User: An arginine on one helix stands out at this site on YlxQ, a putative ribosomal protein from Candidatus Izimaplasma. I have an 86-residue minibinder to edit against it.

Target: MNKKILNLLGLAYRARKVVLGQEFVLKELARTPNTVVFLASDSGDNIKKKINDKTKIYDFTLITQFTAEEISKAMGKENRRLVLVNDKGFNKKFREYLNS

Starting binder: DEEEEADEEARELLELFYNAMGRRIRRLPEEEFIETLREFREDFFDLLAEDDDYDEEYAERMFRNFRRELMRIYREEQREAREENQ

Computed backbone of the complex, before any changes:
């Protein structure tokens, strides 16, 4: 199941439905409900606190079991710790995998 | 019917990609679109290979048919976009 989640992130990236970068992710969280957000398990305390604070304000699914390396490799990128998916179809599928 | 469920997942993933790309197809140069499909193919097969009842030959036929149809649609959209700009 974890591999399916990472592969699905890769598919979402290829479909141009992924938002990268802390500033852009935080902005998208404020404007788009019910998104899916990946926060790397090995992220620093500052970003972890900031994202956890946003769970009190906005509705989104937070995925925290993957390292930055795993998240980055899924997209063919490097050094990516915070990723948002803003497609309702992909996000429904992510939630399906998480609940199985 | 685990085999039927795996077939539905493959189809669902292809539909997710098609629906997500939507009108963005018009904005991609053909070379970039083809490369995107190649990369998508790799992720698609890696995902399906996680299933116990994975049928590689079936998945290859599905993707081949999908790619053919998607390329046809892409080229039609590019043609229509050029006509709208004239």
């Amino acid at each position: 199941m974890n591999k399916k989640i990472l592969n699905l992130l890769g598919l979402a990236y290829r479909a141009r439905k992924v938002v990268l970068g802390q500033e852009f992710v935080l902005k998208e969280l404020a404007r788009t409900p019910n998104t899916v957000v990946f926060l790397a398990s090995d992220s620093g305390d500052n970003i972890k606190k900031k994202i956890n604070d946003k769970t009190k304000i906005y509705d989104f699914t937070l995925i925290t079991q993957f390292t930055a390396e795993e998240i980055s490799k899924a997209m063919g990128k490097e050094n990516r710790r915070l990723v948002l998916v803003n497609d309702k179809g992909f996000n429904k599928k992510f939630r399906e995998y998480l609940n199985s | 019917d685990e085999e039927e469920e795996a077939d539905e997942e493959a189809r669902e993933l292809l539909e997710l990609f098609y629906n997500a790309m939507g009108r963005r197809i018009r904005r991609l140069p053909e070379e970039e679109f083809i490369e995107t499909l190649r990369e998508f193919r790799e992720d698609f097969f890696d995902l399906l290979a996680e299933d116990d009842d994975y049928d590689e030959e079936y998945a290859e036929r599905m993707f081949r048919n999908f790619r053919r149809e998607l390329m046809r649609i892409y080229r039609e959209e590019q043609r229509e976009a050029r006509e709208e700009n004239q």

Model: That is the target's Arg14, on a surface mixing basic and nonpolar side chains. Every structure and verdict here is computed, with no affinity measured. Each step edits the baseline, the best binder so far.

User: Binder Leu16 rests on target Gly89, Phe90 and Lys93, and Glu39 forms a salt bridge with Arg14. Do Leu16→Gln and Glu39→Lys leave predicted binding better or worse?

Model: Far worse, with no reliable placement of the binder. A polar amide beside Phe90 and a positive charge facing Arg14 could both hurt.

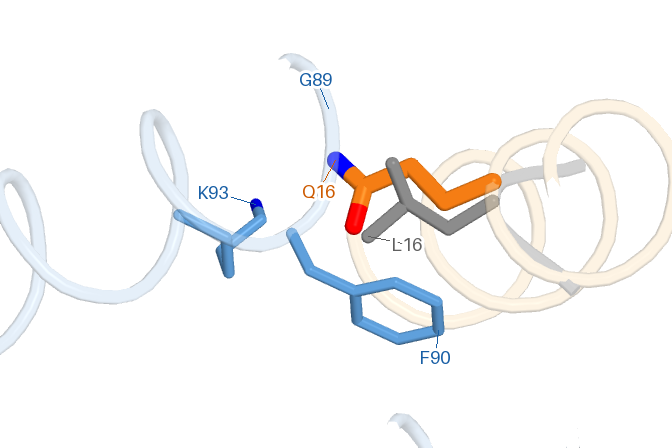
Leu16→Gln by target Gly89, Phe90 and Lys93, with the old side chain gray, the new orange and the target blue. Each close-up shows one of several predicted models, with close polar atoms joined by dashes; a bond that most other predictions lack is treated as absent in the text.

User: Binder Thr36 hydrogen-bonds to target Arg16, Leu47 lies against Lys4, Asn7, Leu8 and Tyr97, and Asp51 pairs with Lys4. Is Leu16→Thr with Thr36→Asp, Leu47→Glu and Asp51→Glu an upgrade?

Model: No, a large predicted downgrade, and the arrangement is uncertain. Making both leucines polar may sacrifice hydrophobic packing.

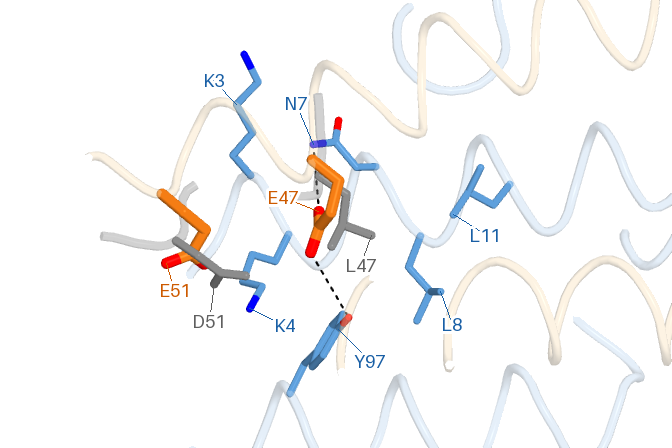
Leu47→Glu and Asp51→Glu near target Lys4, Leu8 and Tyr97.

User: Binder Ala20 meets target Lys17 and Phe90, Leu28 grazes Arg16, Asp43 pairs with Arg14, and Asp46 has a backbone hydrogen bond with Asn7. How would Ala20→Leu, Leu28→Phe, Asp43→Pro and Asp46→Gln change the interaction?

Model: They would greatly weaken it in the model, leaving no dependable complex. Proline removes a charge and may disrupt the third helix, while leucine may crowd position 20.

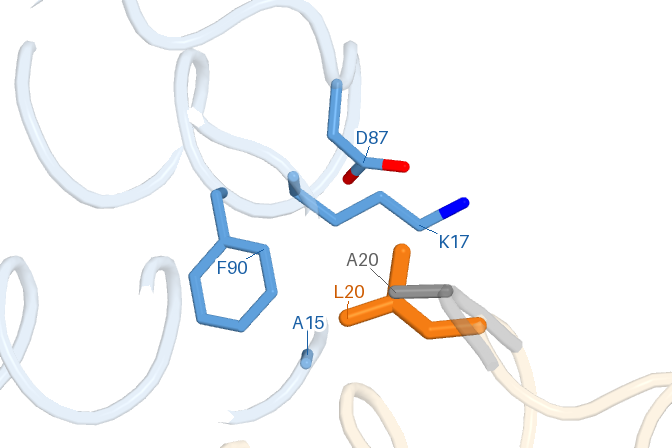
Ala20→Leu beside target Lys17 and Phe90.

User: Binder Phe17 covers target Arg14 and Ala15, Arg24 sits near like-charged Lys17, and Glu50 pairs with Lys3. I need to match the baseline at least. Do Leu16→Met, Phe17→Met, Arg24→Tyr and Glu50→Tyr clear that bar?

Model: No, they are predicted to fall far short, without a settled fit. Flexible methionines may fill this surface less well.

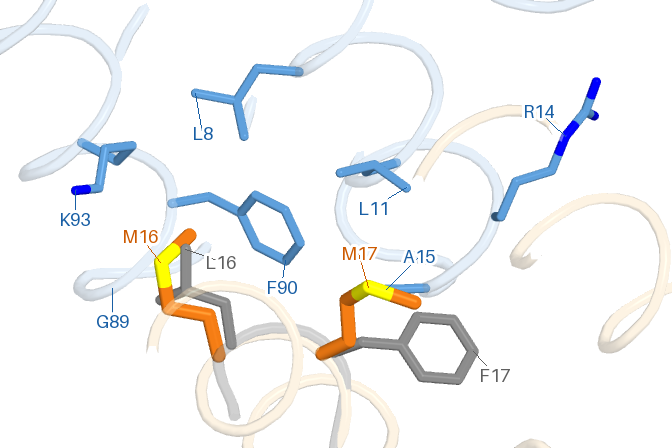
Leu16→Met and Phe17→Met near target Arg14, Ala15 and Phe90.

User: Binder Glu12 pairs with target Lys93 but lies near Glu96, and Phe44 skims Leu11. Better or worse with Glu12→Ile and Phe44→Tyr?

Model: Far worse by prediction, with the docking unresolved. Losing the salt bridge may outweigh any relief from repulsion, or the new hydroxyl may fit poorly.

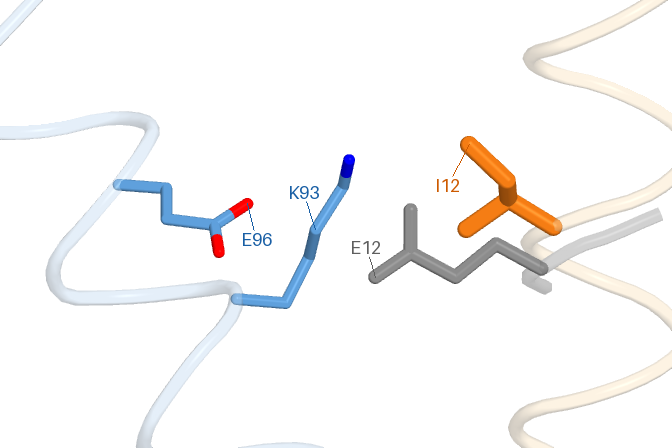
Glu12→Ile beside target Lys93 and Glu96.

User: Are Glu39→Lys and Glu50→Asp, at the binder's salt bridges to target Arg14 and Lys3, an upgrade?

Model: No, a predicted downgrade. Both residues still touch their partners, but neither bridge survives, and binder Thr36 slips off Arg14. Lost charge pairing is the likely cause.

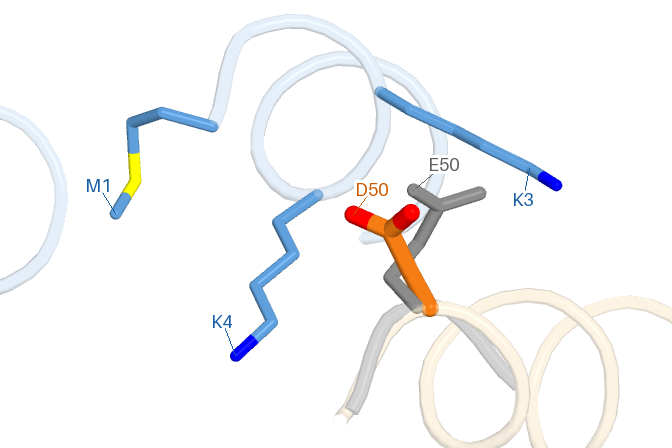
Glu50→Asp near target Lys3 and Lys4.

User: Binder Glu9 pairs with target Lys4 and hydrogen-bonds to Tyr97. How would Glu9→Met, along with Ala20→Leu, Glu39→Asp and Glu50→Arg, change things?

Model: Predicted binding weakens sharply, and no trustworthy geometry emerges. Methionine cannot replace those polar links, and arginine brings positive charge toward the target's lysines.

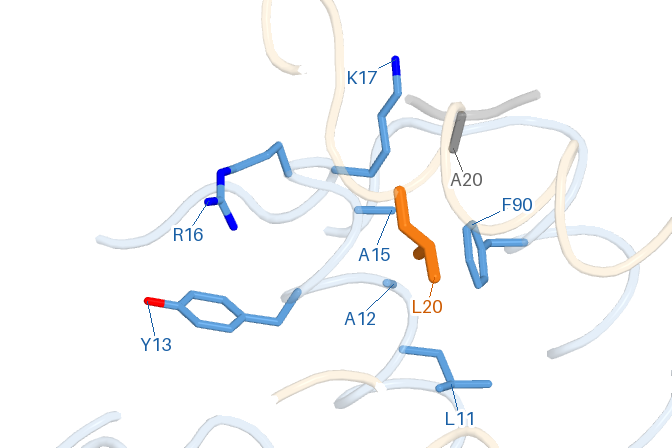
Ala20→Leu overlaid on the earlier pose, near target Ala15, Lys17 and Phe90.

User: Do Asp46→Gln and Glu50→Lys, where the binder meets target Asn7, Lys3 and Lys4, clear the bar?

Model: No, the model puts them far below it. Gln46 only brushes Asn7, Lys50 touches Lys3 without a salt bridge, and binder Thr36 and Phe40 leave Arg14. Removing acids beside a basic patch plausibly loosens the whole helix.

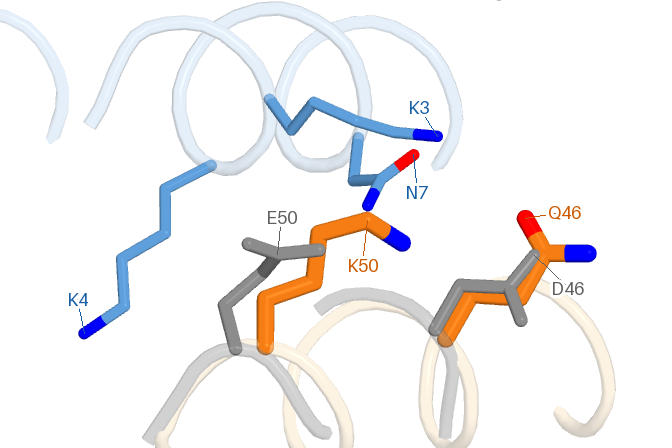
Asp46→Gln and Glu50→Lys near target Lys3, Lys4 and Asn7.

User: Binder Leu16 sits on the target's Phe90 patch, and Leu28, in a loop, hardly reaches Arg16. Better or worse with Leu16→Ile and Leu28→Ile?

Model: Far better, the prediction says, so this becomes the baseline. Ile16 keeps the same partners, Ile28 settles against Arg16, and binder Leu13 now reaches Lys93. Isoleucine's shape may fit more snugly, though neither edit can be credited alone.

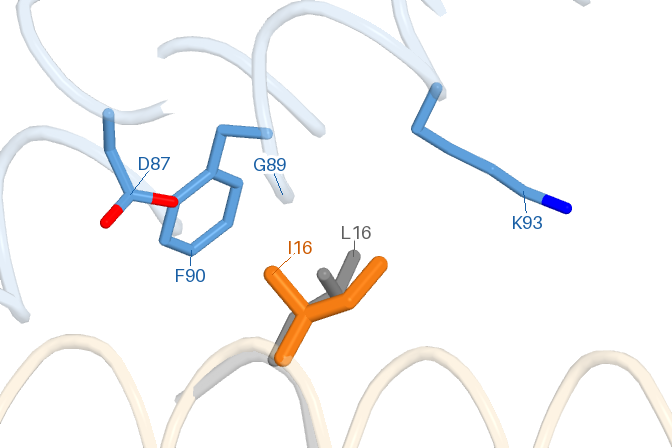
Leu16→Ile against target Gly89, Phe90 and Lys93.

User: Binder Leu13 touches target Lys93, Glu32 now pairs with Arg16, and Asp43 lies on Gly10 and Leu11. Is Leu13→Asn with Ala20→Tyr, Glu32→Lys and Asp43→Tyr an upgrade?

Model: No, a steep predicted downgrade, with no credible docking. The edits remove the acids facing both arginines and add rings where space may be tight.

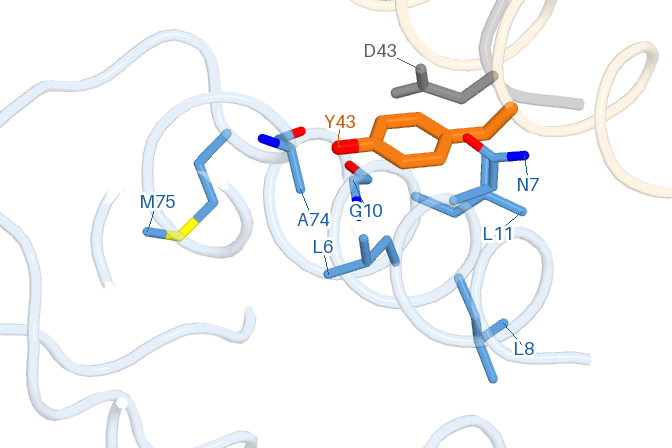
Asp43→Tyr overlaid on the earlier pose, near target Asn7, Gly10 and Leu11.

User: Binder Ile16 reaches target Lys93, and Phe17 covers Arg14 and Ala15. How would Ile16→Val and Phe17→Leu change the interaction?

Model: The model expects it to weaken greatly. Val16 loses Lys93, as does binder Leu13, while Leu17 shifts to Leu11 and Phe90. The smaller side chains probably underfill the interface.

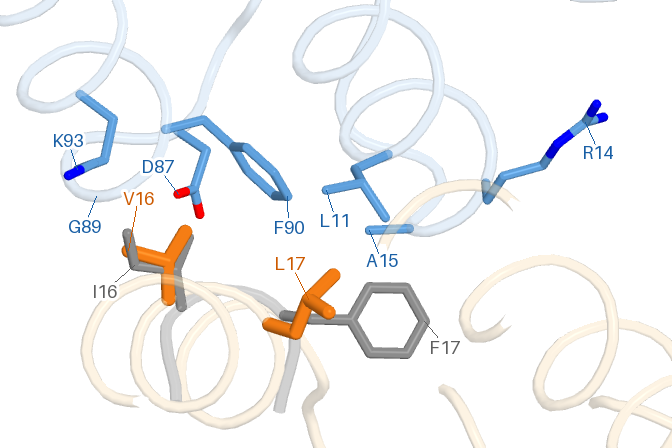
Ile16→Val and Phe17→Leu near target Leu11, Phe90 and Lys93.

User: Binder Asp43 pairs with target Arg14, while Asp46 now only skims Asn7. Do Asp43→Leu and Asp46→Gly clear the bar?

Model: No, they fall well short in the prediction. Leu43 stays on Gly10 and Leu11, and Gly46 makes a backbone hydrogen bond with Asn7, but the salt bridge disappears. Packing may not replace that charge, and glycine may destabilize the helix.

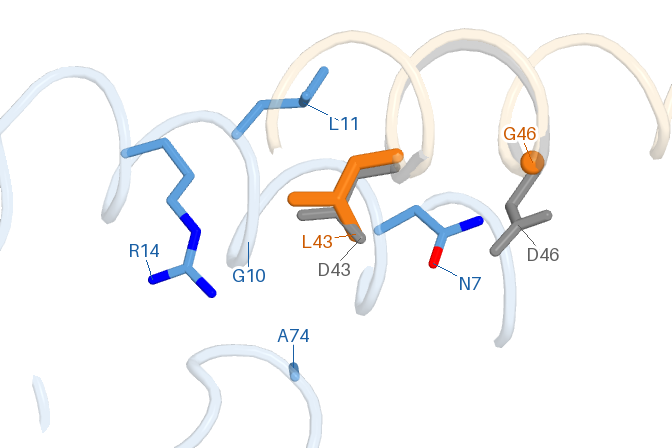
Asp43→Leu and Asp46→Gly near target Asn7, Leu11 and Arg14.

User: Binder Met21 touches target Ala15, Arg24 is near Lys17, Phe40 lies on Leu11 and Arg14, and Glu50 now rests unpaired against Lys3 and Lys4. Better or worse with Met21→Leu, Arg24→Ser, Phe40→Ala and Glu50→Gln?

Model: Better in the model, and all four enter the baseline. Leu21 and Gln50 keep their partners, Ala40 retains only Arg14, and Ser24 makes no lasting contact. Relief of repulsion with Lys17 may help, though no edit is isolated.

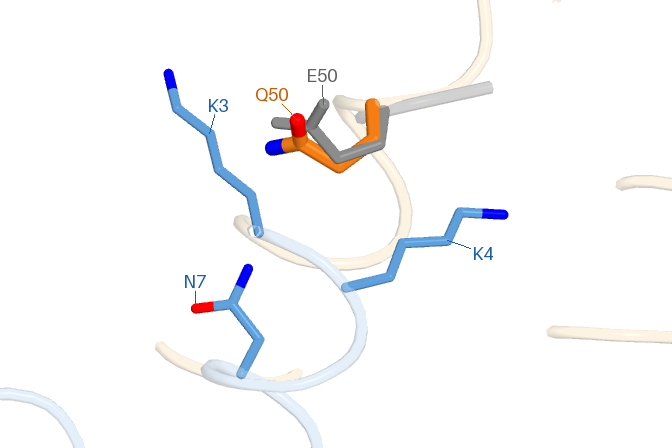
Glu50→Gln beside target Lys3, Lys4 and Asn7.

User: Binder Asp1 and Glu60 have no stable target contact. Is Asp1→Pro with Glu60→Asp an upgrade?

Model: No, more of a predicted sidegrade, so the baseline stays. Both replacements remain off the interface, which likely explains it.

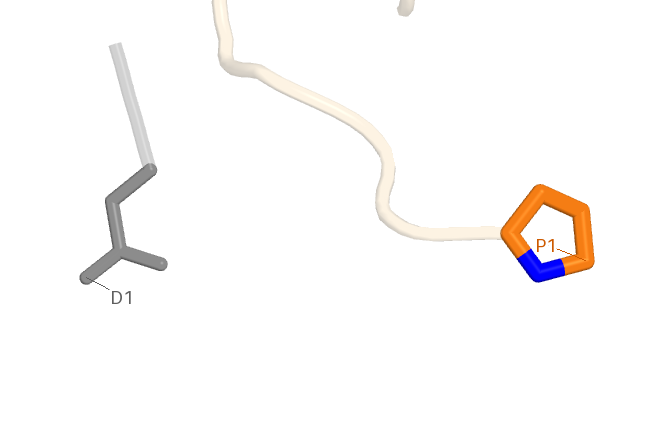
Asp1→Pro, with the old binder overlaid on the new pose and no target residue nearby.

User: Binder Glu9 holds target Lys4 and Tyr97, Ala20 meets Phe90, and Glu39 and Asp43 pair with Arg14. How would Glu9→Phe, Ala20→Glu, Glu39→Gln and Asp43→Asn change things?

Model: They would weaken predicted binding severely, leaving the placement in doubt. Neutral amides cannot balance Arg14's charge, and phenylalanine cannot pair with Lys4.

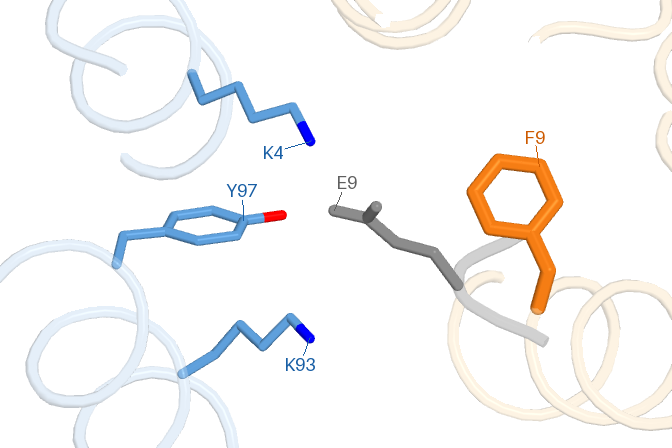
Glu9→Phe overlaid on the earlier pose, near target Lys4, Lys93 and Tyr97.

User: Binder Ile28 rests on target Arg16, while Glu9, Gln50 and Asp51 all meet Lys4. Do Glu9→Ala, Ile28→Phe, Gln50→Leu and Asp51→Glu clear the bar?

Model: No, they are predicted to miss it widely. Ala9 loses touch with the target, while the other replacements keep their partners. Glu9's lost polar links are a plausible cause, and binder Thr36 also loses its hydrogen bond to Arg16.

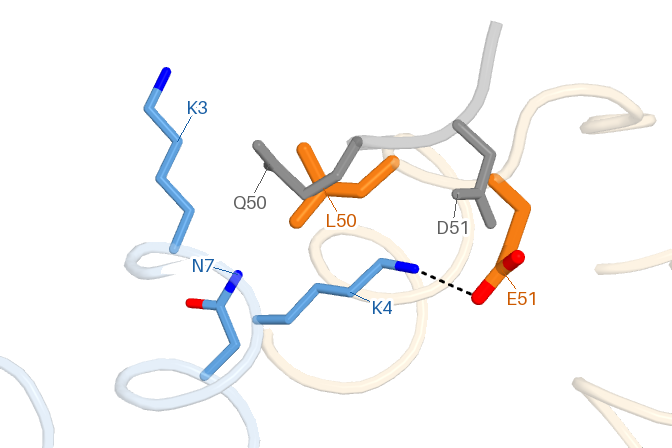
Gln50→Leu and Asp51→Glu near target Lys3 and Lys4.

User: Neither Asp7 nor Arg27 of the binder steadily touches the target. Better or worse with Asp7→Ala and Arg27→Glu?

Model: Far worse, as modelled. The new residues make no lasting contact either, yet binder Ile28 and Glu32 let go of target Arg16, and Thr36 leaves Arg14. Direct contacts don't explain this, but the neighboring loop may shift.

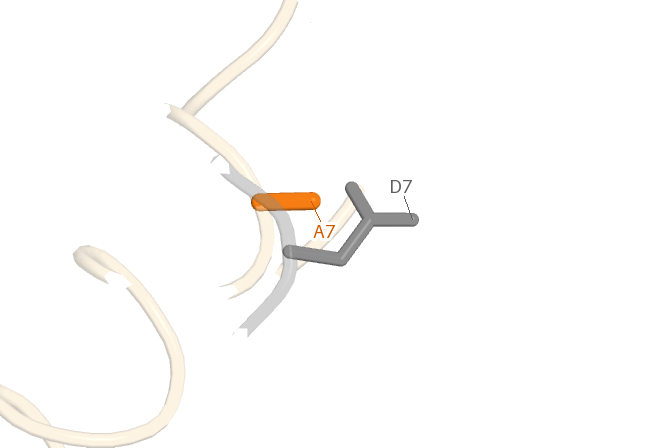
Asp7→Ala, with no target residue close enough to draw.

User: Binder Ala20 sits against target Lys17 and Phe90, and Asp46 grazes Asn7. Is Ala20→Leu with Asp46→Asn an upgrade?

Model: No, a large predicted downgrade, without a convincing complex. Crowding at position 20 would fit every larger residue tried there, though each comes with other edits.

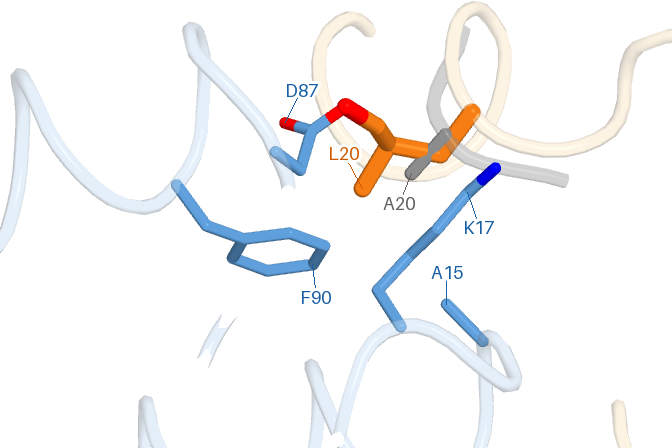
Ala20→Leu near target Ala15, Lys17 and Phe90.

User: Which design is best overall, and what does this target want?

Model: The best carries Leu16→Ile, Met21→Leu, Arg24→Ser, Leu28→Ile, Phe40→Ala and Glu50→Gln. It is predicted to bind far better than the start, with a confidently modelled interface.

Best binder: DEEEEADEEARELLEIFYNALGRSIRRIPEEEFIETLREAREDFFDLLAQDDDYDEEYAERMFRNFRRELMRIYREEQREAREENQ

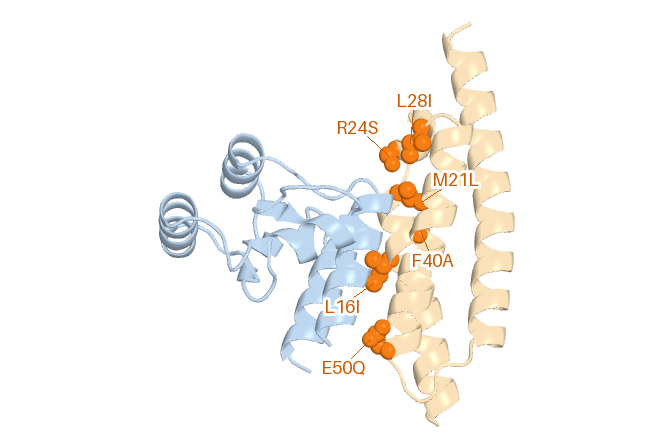
The final complex, with the target pale blue, the binder pale orange and side chains changed from the start as orange spheres.

The predictions favor a closely fitted nonpolar center: binder Ile16, Phe17 and a small Ala20 around target Phe90, with Leu21 on Ala15. Further nonpolar contacts come from binder Ile28 on target Arg16 and Leu47 on Leu8 and Tyr97.

Around these, they favor acids facing the target's basic residues: Glu39 and Asp43 for Arg14, Glu32 for Arg16, Glu12 for Lys93, and Glu9 and Asp51 for Lys4. Binder position 50 tolerates neutral glutamine, and positions 24 and 40 tolerate small side chains.

They disfavor bulk at binder position 20, smaller or polar residues at 16, losing the paired acids, and placing positive charge opposite the target's lysines and arginines. Since the edits come in groups, each single-position preference remains an inference.